# Side-chain swaps in a nanobody against ArgJ

The target is ArgJ, a bacterial bifunctional protein of arginine biosynthesis, possibly represented here by a single domain.

Target sequence: MKDGEGATKLITIEVKDADDEKEAEKAAFTVANSKLVKTAIYGNDSNWGRIMAALGYSGIKFNEENVSIHLGNIKVVNKGTGTGKDAEANNYLKNNIEVSILINLNKGSASAKVLTCDLTEEYIRVNAEYRT

The binding site is largely helical. It mixes nonpolar and aromatic surface (L36, W48, M52, A53, Y57) with charged side chains (K35, R50, E64, D86). The binder is a nanobody, numbered sequentially along its chain.

Starting binder: QVQLQESGGGLVQAGGSLRLSCAASGSDLRRIYDGWYRQAPGKQRELLASITSGGSTNYADSVKDRFTISRDNAKNTVYLQINSLKPEDTAVYYCNSDYVDDDGEEEEYWGQGTQVTVSS

Predicted starting complex, target first:
């Protein structure tokens, strides 16, 4: 078995309007590597608060009040505030195996994109049994 | 290890208000996200409100405009003000907090829950 085999979703994380590419990459990788964001996505829960929290600890300089976040075509955060479309976003997650998270920092013009998978406890256990 | 303790639940008449508290102790980790959830008998646990360390808040549509989440960093406590309570708000209310260490490793913690009962 291999990484990604048995993953339930392919997740694309794009950070736009950062000050530079390095900042955008740092933000995108931190969101992509957050196990709590992945847990929410696996559970078909938009829980954009966890996405915002990951941005917060990524070490980039930004103002949460300037941030917008989309899951697919659904804007869940506008100017740092929830839009009330969590149910719509949850259905998007439930109905799609390829999902996108677009984060706009509204600071500059640089962007970065990272691909990752959500991994379940069952997928991890299956892979661990085949190691060695 | 973080310990979370909810308080402020109880019995209240419809139309009344309660203030729930979630006090945290036992950690030098960085607190990055707090959420309030509830679970009524036979129902799934639902997210009601959340707040990030940067102050961004979110509310479920079912409680928007009646519930307010806030944080007192000096007391290491997160609050949920729950107003205009209805019998359907009867549930066990849980706080949930996410922490991160200097290496970027995340951990979530849950309180034991506090019962809110709304009589008609």
């Amino acid at each position: 078995m291999k990484d990604g085999e048995g993953a339930t979703k392919l997740i694309t994380i794009e950070v736009k309007d950062a000050d530079d590419e390095k900042e955008a990459e740092k933000a995108a990788f931190t969101v992509a590597n957050s196990k709590l964001v992945k847990t929410a996505i696996y559970g078909n829960d938009s829980n954009w608060g966890r996405i915002m929290a990951a941005l917060g600890y990524s070490g980039i300089k930004f103002n949460e009040e300037n941030v917008s976040i989309h899951l697919g075509n659904i804007k869940v955060v506008n100017k740092g505030t929830g839009t009330g479309k969590d149910a719509e976003a949850n259905n998007y997650l439930k109905n799609n195996i390829e999902v996108s998270i677009l984060i706009n920092l509204n600071k500059g013009s640089a962007s970065a994109k990272v691909l990752t998978c959500d991994l379940t406890e069952e997928y991890i256990r299956v892979n661990a049994e085949y190691r060695t | 290890q973080v310990q979370l303790q909810e308080s402020g639940g109880g019995l209240v008449q419809a139309g009344g208000s309660l203030r729930l508290s979630c006090a945290a102790s036992g950690s030098d980790l960085r607190r990055i996200y707090d959420g309030w959830y509830r679970q009524a008998p036979g129902k799934q646990r639902e997210l009601l409100a959340s707040i990030t360390s940067g102050g961004s808040t979110n509310y479920a549509d079912s409680v928007k405009d009646r519930f307010t989440i806030s944080r007192d960093n000096a007391k290491n406590t997160v609050y949920l003000q729950i107003n205009s309570l209805k019998p359907e708000d009867t549930a066990v209310y849980y706080c949930n907090s996410d922490y991160v260490d200097d290496d970027g490793e995340e951990e979530e913690y849950w309180g034991q829950g506090t019962q809110v009962t709304v009589s008609s």

All structures and outcomes here are model predictions, with no experimental test behind them. Each step swaps binder residues in the template, meaning the best design so far, and is judged against it.

## Step 1: Y33M, T52Q, V100L, E106D

Problem: Is binding predicted to improve with Y33M, T52Q, V100L and E106D?

Solution: No, it is far worse. In CDR1, M33 lacks tyrosine's hydrogen bond to target N47. In CDR2, Q52 only grazes target E64, which threonine hydrogen-bonded. In CDR3, L100 still rests on target Y57, while the shorter D106 keeps only some of glutamate's bonds to the target backbone. These losses may add up, but no swap is isolated.

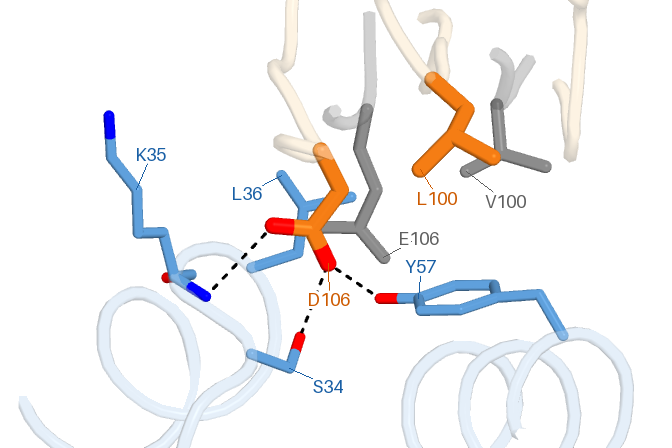
E106D and V100L beside target S34, K35, L36 and Y57, with old side chains gray, new ones orange and target residues blue. In every panel, a dashed line is a polar contact in that particular model; some don't hold up in repeat predictions, and the text doesn't count them.

## Step 2: E106S

Problem: Say whether E106S is expected to hurt or help binding.

Solution: It hurts. Glutamate hydrogen-bonds to target S34, Y57 and the backbone of K35 and L36. Serine, probably too short to span this network, merely touches L36 and Y57.

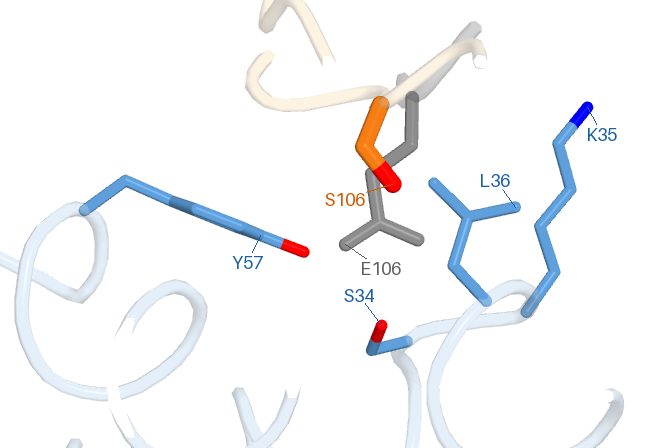
E106S with target S34, K35, L36 and Y57.

## Step 3: N58Y

Problem: Does N58Y leave predicted affinity intact?

Solution: Affinity actually increases. Asparagine in CDR2 hydrogen-bonds to target W48 and D86, whereas tyrosine packs against both. The broad ring may bury enough surface to outweigh the lost bonds. N58Y enters the template.

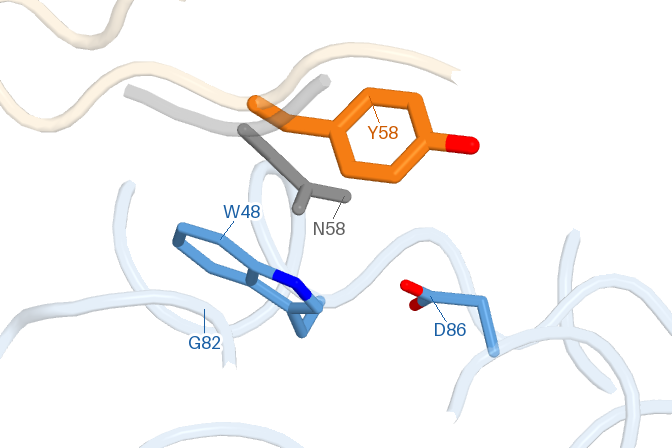
N58Y with target W48, G82 and D86.

## Step 4: R30Y, T52S, T57K, V100I

Problem: Does the modelled binder bind better with R30Y, T52S, T57K and V100I?

Solution: No, far worse, and it cannot be placed reliably. In the template, binder R30 and V100 lean on target Y57, T52 bonds to target E64, and T57 brushes target W48. Without a dependable structure, the cause stays unknown.

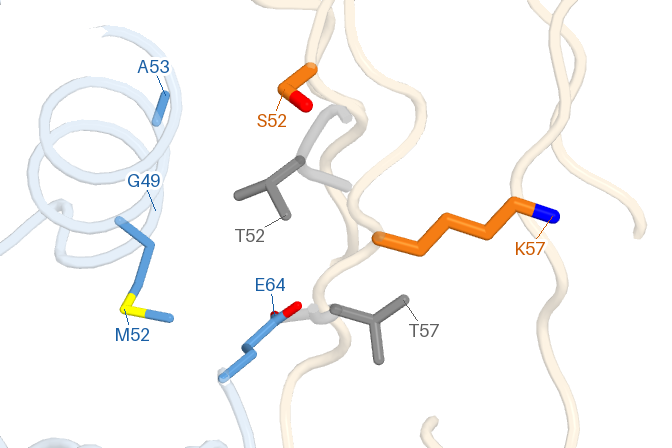
T52S and T57K near target G49, M52, A53 and E64.

## Step 5: Y33K, T57R, E106T

Problem: Do Y33K, T57R and E106T hurt or help predicted binding?

Solution: They hurt greatly, and the binding pose becomes uncertain. Lysine would bring positive charge where Y33 lies against target R50, and threonine lacks the reach of E106. Either could matter, as could the bulkier binder R57 near target W48.

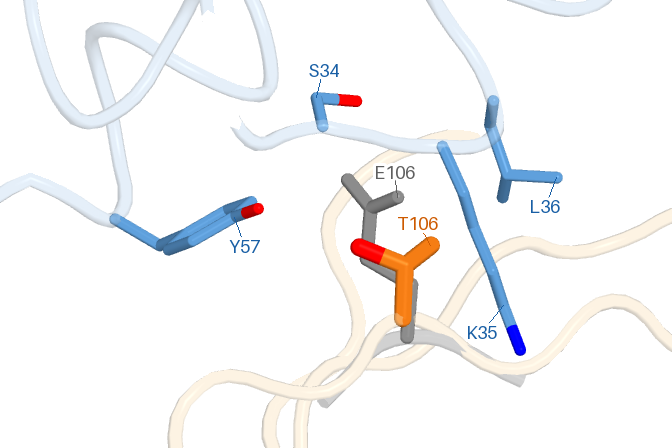
E106T laid onto the template's pose, with target S34, K35, L36 and Y57.

## Step 6: Y33R, T52V, Y58R

Problem: Is computed affinity intact after Y33R, T52V and Y58R?

Solution: No, it drops sharply. Binder R58 gains a salt bridge to target D86, but V52 cannot hydrogen-bond to target E64. R33 loses the bond to target N47 and sits close to target R50, where like charges plausibly repel.

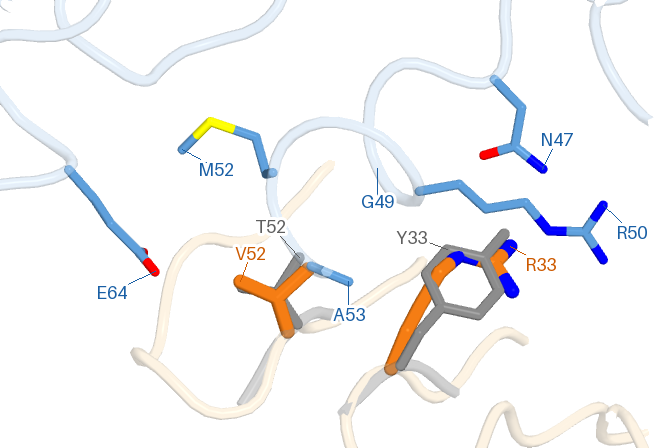
T52V and Y33R with target N47, G49, R50, M52, A53 and E64.

## Step 7: E106S

Problem: With Y58 in the template, is binding predicted to be better with E106S?

Solution: No, far worse. Glutamate's network shrinks to a hydrogen bond from the binder backbone to target K35, again suggesting that serine is too short to stand in for it.

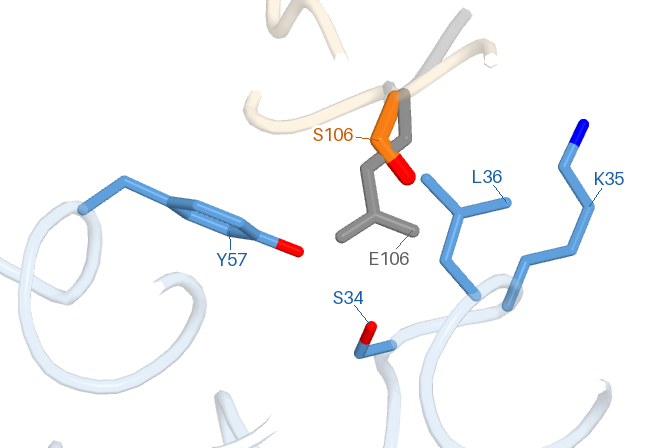
E106S beside target S34, K35, L36 and Y57.

## Step 8: Y33L

Problem: Say whether Y33L hurts or helps modelled binding.

Solution: Neither, so the template stays. Leucine gives up the hydrogen bond to target N47 but still covers target G49 and R50, while framework L47 of the binder gains contact with N47. Nonpolar packing seems sufficient here.

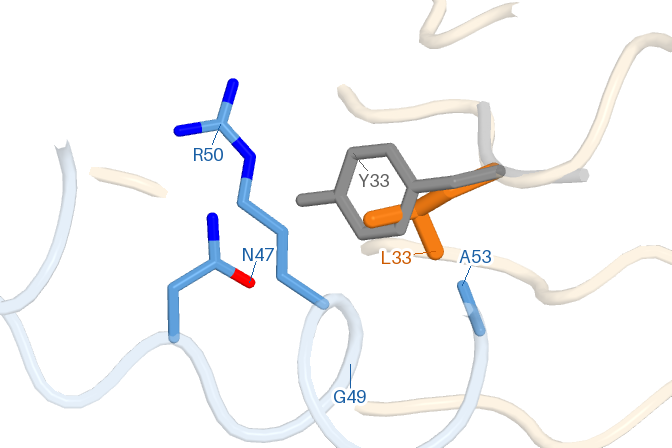
Y33L with target N47, G49, R50 and A53.

## Step 9: G54S, Y58F, D98F

Problem: Do G54S, Y58F and D98F preserve predicted affinity?

Solution: No, it falls steeply. The binder shifts, and position 58 leaves target W48 and D86 for M52 and E64. Binder S54 finds no steady partner. F98 trades aspartate's salt bridge with target R50 for packing on K35, L36, T39 and R50, and its bulk may be what displaces the binder.

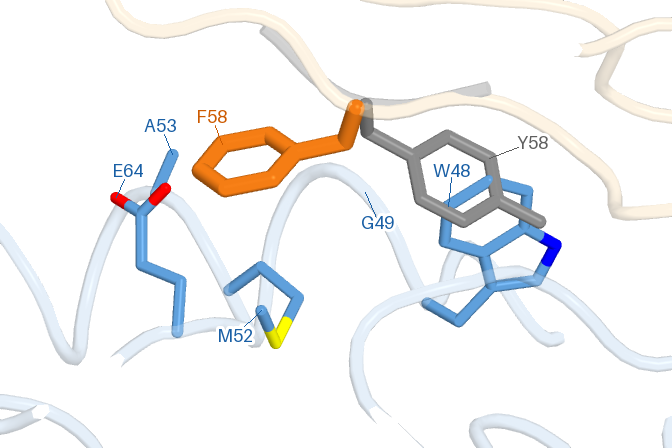
Y58F with the old binder laid onto the new pose, near target W48, G49, M52, A53 and E64.

## Step 10: G54F, S56V, D98G

Problem: Is binding expected to be better with G54F, S56V and D98G?

Solution: Yes, better. Where glycine hardly reached target E64, binder F54 covers target M52, G56, F62 and E64. Binder V56 exchanges serine's hydrogen bond to E64 for packing on target W48, M52 and E64. G98 forfeits the salt bridge to target R50. The added nonpolar burial in CDR2 probably outweighs that loss, though the swaps are not separated. All three join the template.

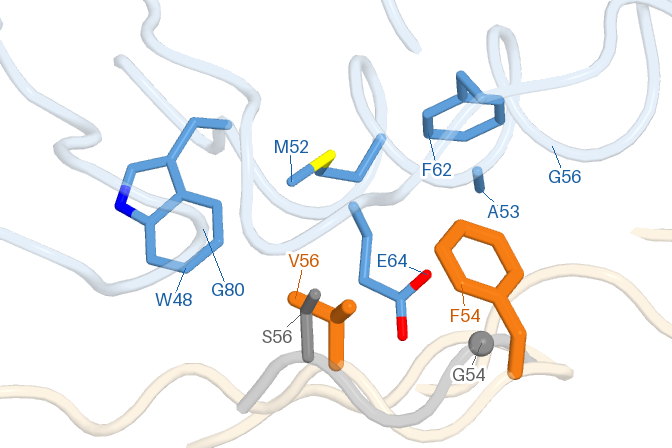
S56V and G54F with target W48, M52, A53, G56, F62, E64 and G80.

## Step 11: Y33W, S50N, E106D

Problem: Do Y33W, S50N and E106D hurt or help computed binding?

Solution: Neither, and the template is unchanged. Binder W33 extends to target L36 but loses the bond to target N47, which binder N50 now engages. D106 keeps most of glutamate's bonds, and binder E107 gains a salt bridge to target K35. Gains and losses appear to balance.

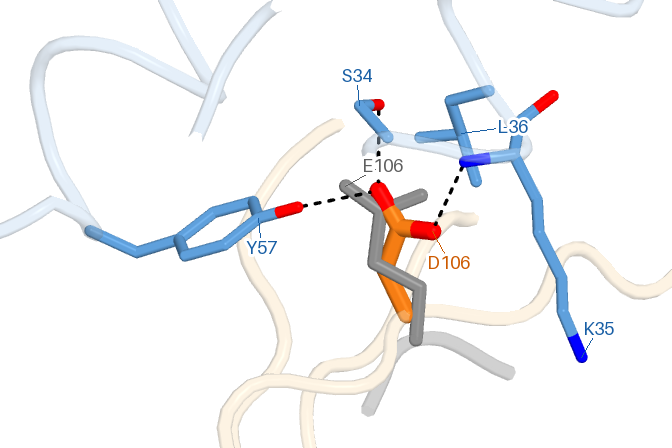
E106D with target S34, K35, L36 and Y57.

## Step 12: I32V, Y33L, Y58N, E106S

Problem: Do I32V, Y33L, Y58N and E106S leave predicted affinity intact?

Solution: It actually rises, and all four are carried forward. Binder V32 stays on target Y57, and L33 on target G49, R50 and A53. N58 regains its hydrogen bond to target W48, while S106 keeps only a bond to the target K35 backbone and contact with L36.

Earlier single swaps favored Y58 and E106, so context evidently matters. New contacts may compensate: binder E107 pairs with target K35, F54 reaches target A53, and D61 touches target G84. They do not fully explain the gain.

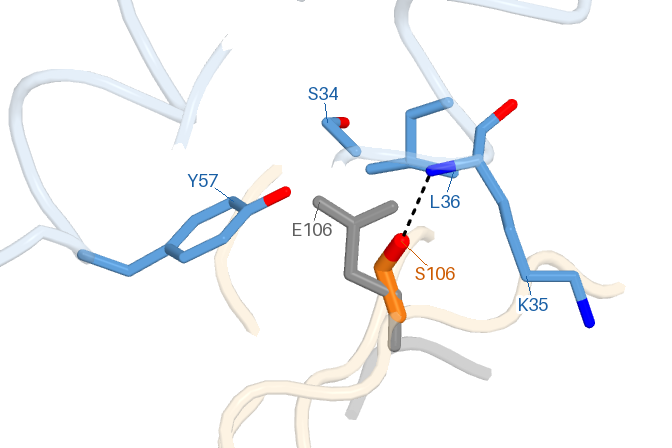
E106S near target S34, K35, L36 and Y57.

## Step 13: E107R

Problem: Does E107R improve modelled binding?

Solution: No, binding is far worse, with no trustworthy pose. Glutamate in CDR3 forms a salt bridge with target K35, and arginine presumably turns that attraction into repulsion.

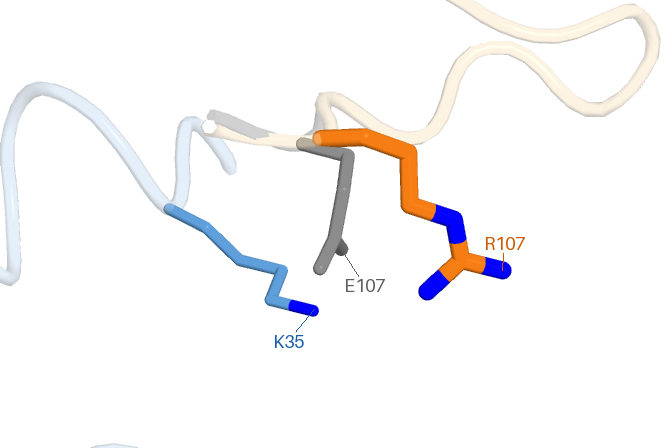
E107R laid onto the template's pose, with target K35.

## Step 14: V32G, F54N, G104D, S106I

Problem: Say whether V32G, F54N, G104D and S106I are predicted to hurt or help binding.

Solution: They hurt badly, leaving the binder's position unresolved. The swaps remove the valine on target Y57 and the ring over target M52 and F62. They also add charge near Y57 and replace the serine by target K35 with a nonpolar branch. Lost packing is a likely contributor, but blame cannot be assigned.

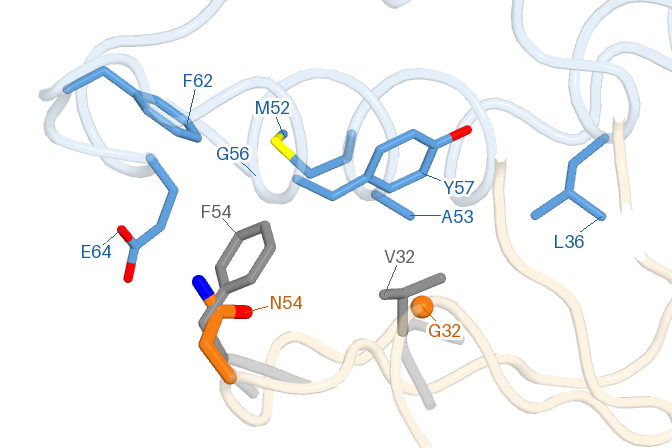
F54N and V32G laid onto the template's pose, with target L36, M52, A53, G56, Y57, F62 and E64.

## Step 15: S106R

Problem: Does expected affinity survive S106R?

Solution: No, it drops greatly, and no reliable pose emerges. Serine fits against target L36 and bonds to the K35 backbone. Arginine probably crowds this spot and sets positive charge beside the lysine.

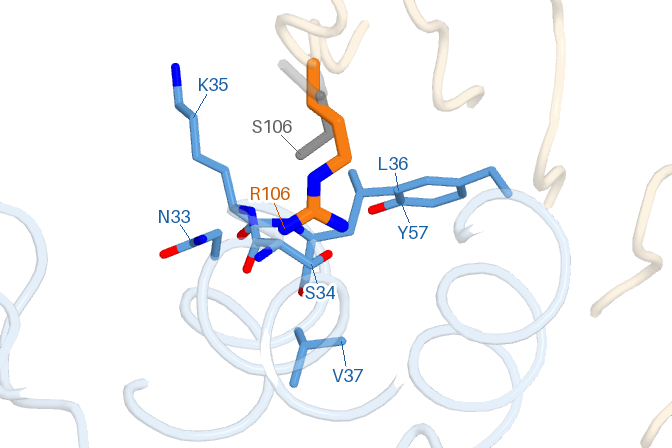
S106R laid onto the template's pose, with target N33, S34, K35, L36, V37 and Y57.

## What this target wants

The best design comes from step 12 and differs from the start by I32V, Y33L, G54F, S56V, D98G and E106S. It is predicted to bind far better, with a confidently modelled interface.

Final binder: QVQLQESGGGLVQAGGSLRLSCAASGSDLRRVLDGWYRQAPGKQRELLASITSFGVTNYADSVKDRFTISRDNAKNTVYLQINSLKPEDTAVYYCNSGYVDDDGESEEYWGQGTQVTVSS

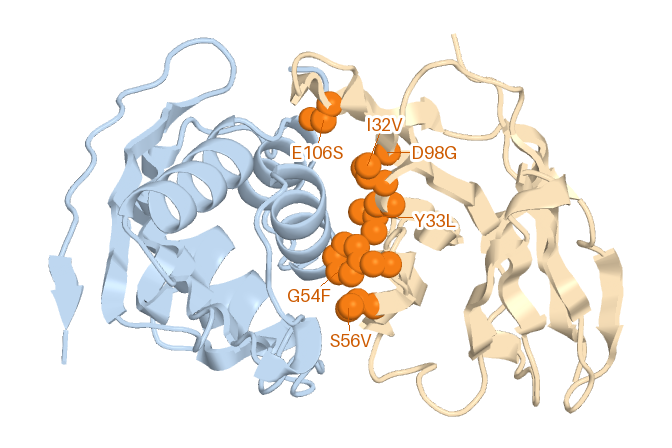
The whole final complex, with the target pale blue, the binder pale orange and side chains that differ from the start as orange spheres.

The predictions favor a nonpolar center, with binder F54 and V56 covering the patch around target M52, and V32 and V100 against target Y57. Binder position 33 accepts leucine or tyrosine over target G49 and R50. At position 58, tyrosine or asparagine can meet target W48, depending on context. Every variant that replaces binder T52 fares far worse, though always alongside other swaps.

They also favor acidic and polar partners for the target's positive charges: binder E107 for K35, and binder E108, Y37 and N96 for R50. Position 106 suits a side chain that hydrogen-bonds to the target K35 backbone, with serine favored only in the final combination. Above all, the predictions argue against positive charge at binder positions 106 and 107 and, less directly, at 33.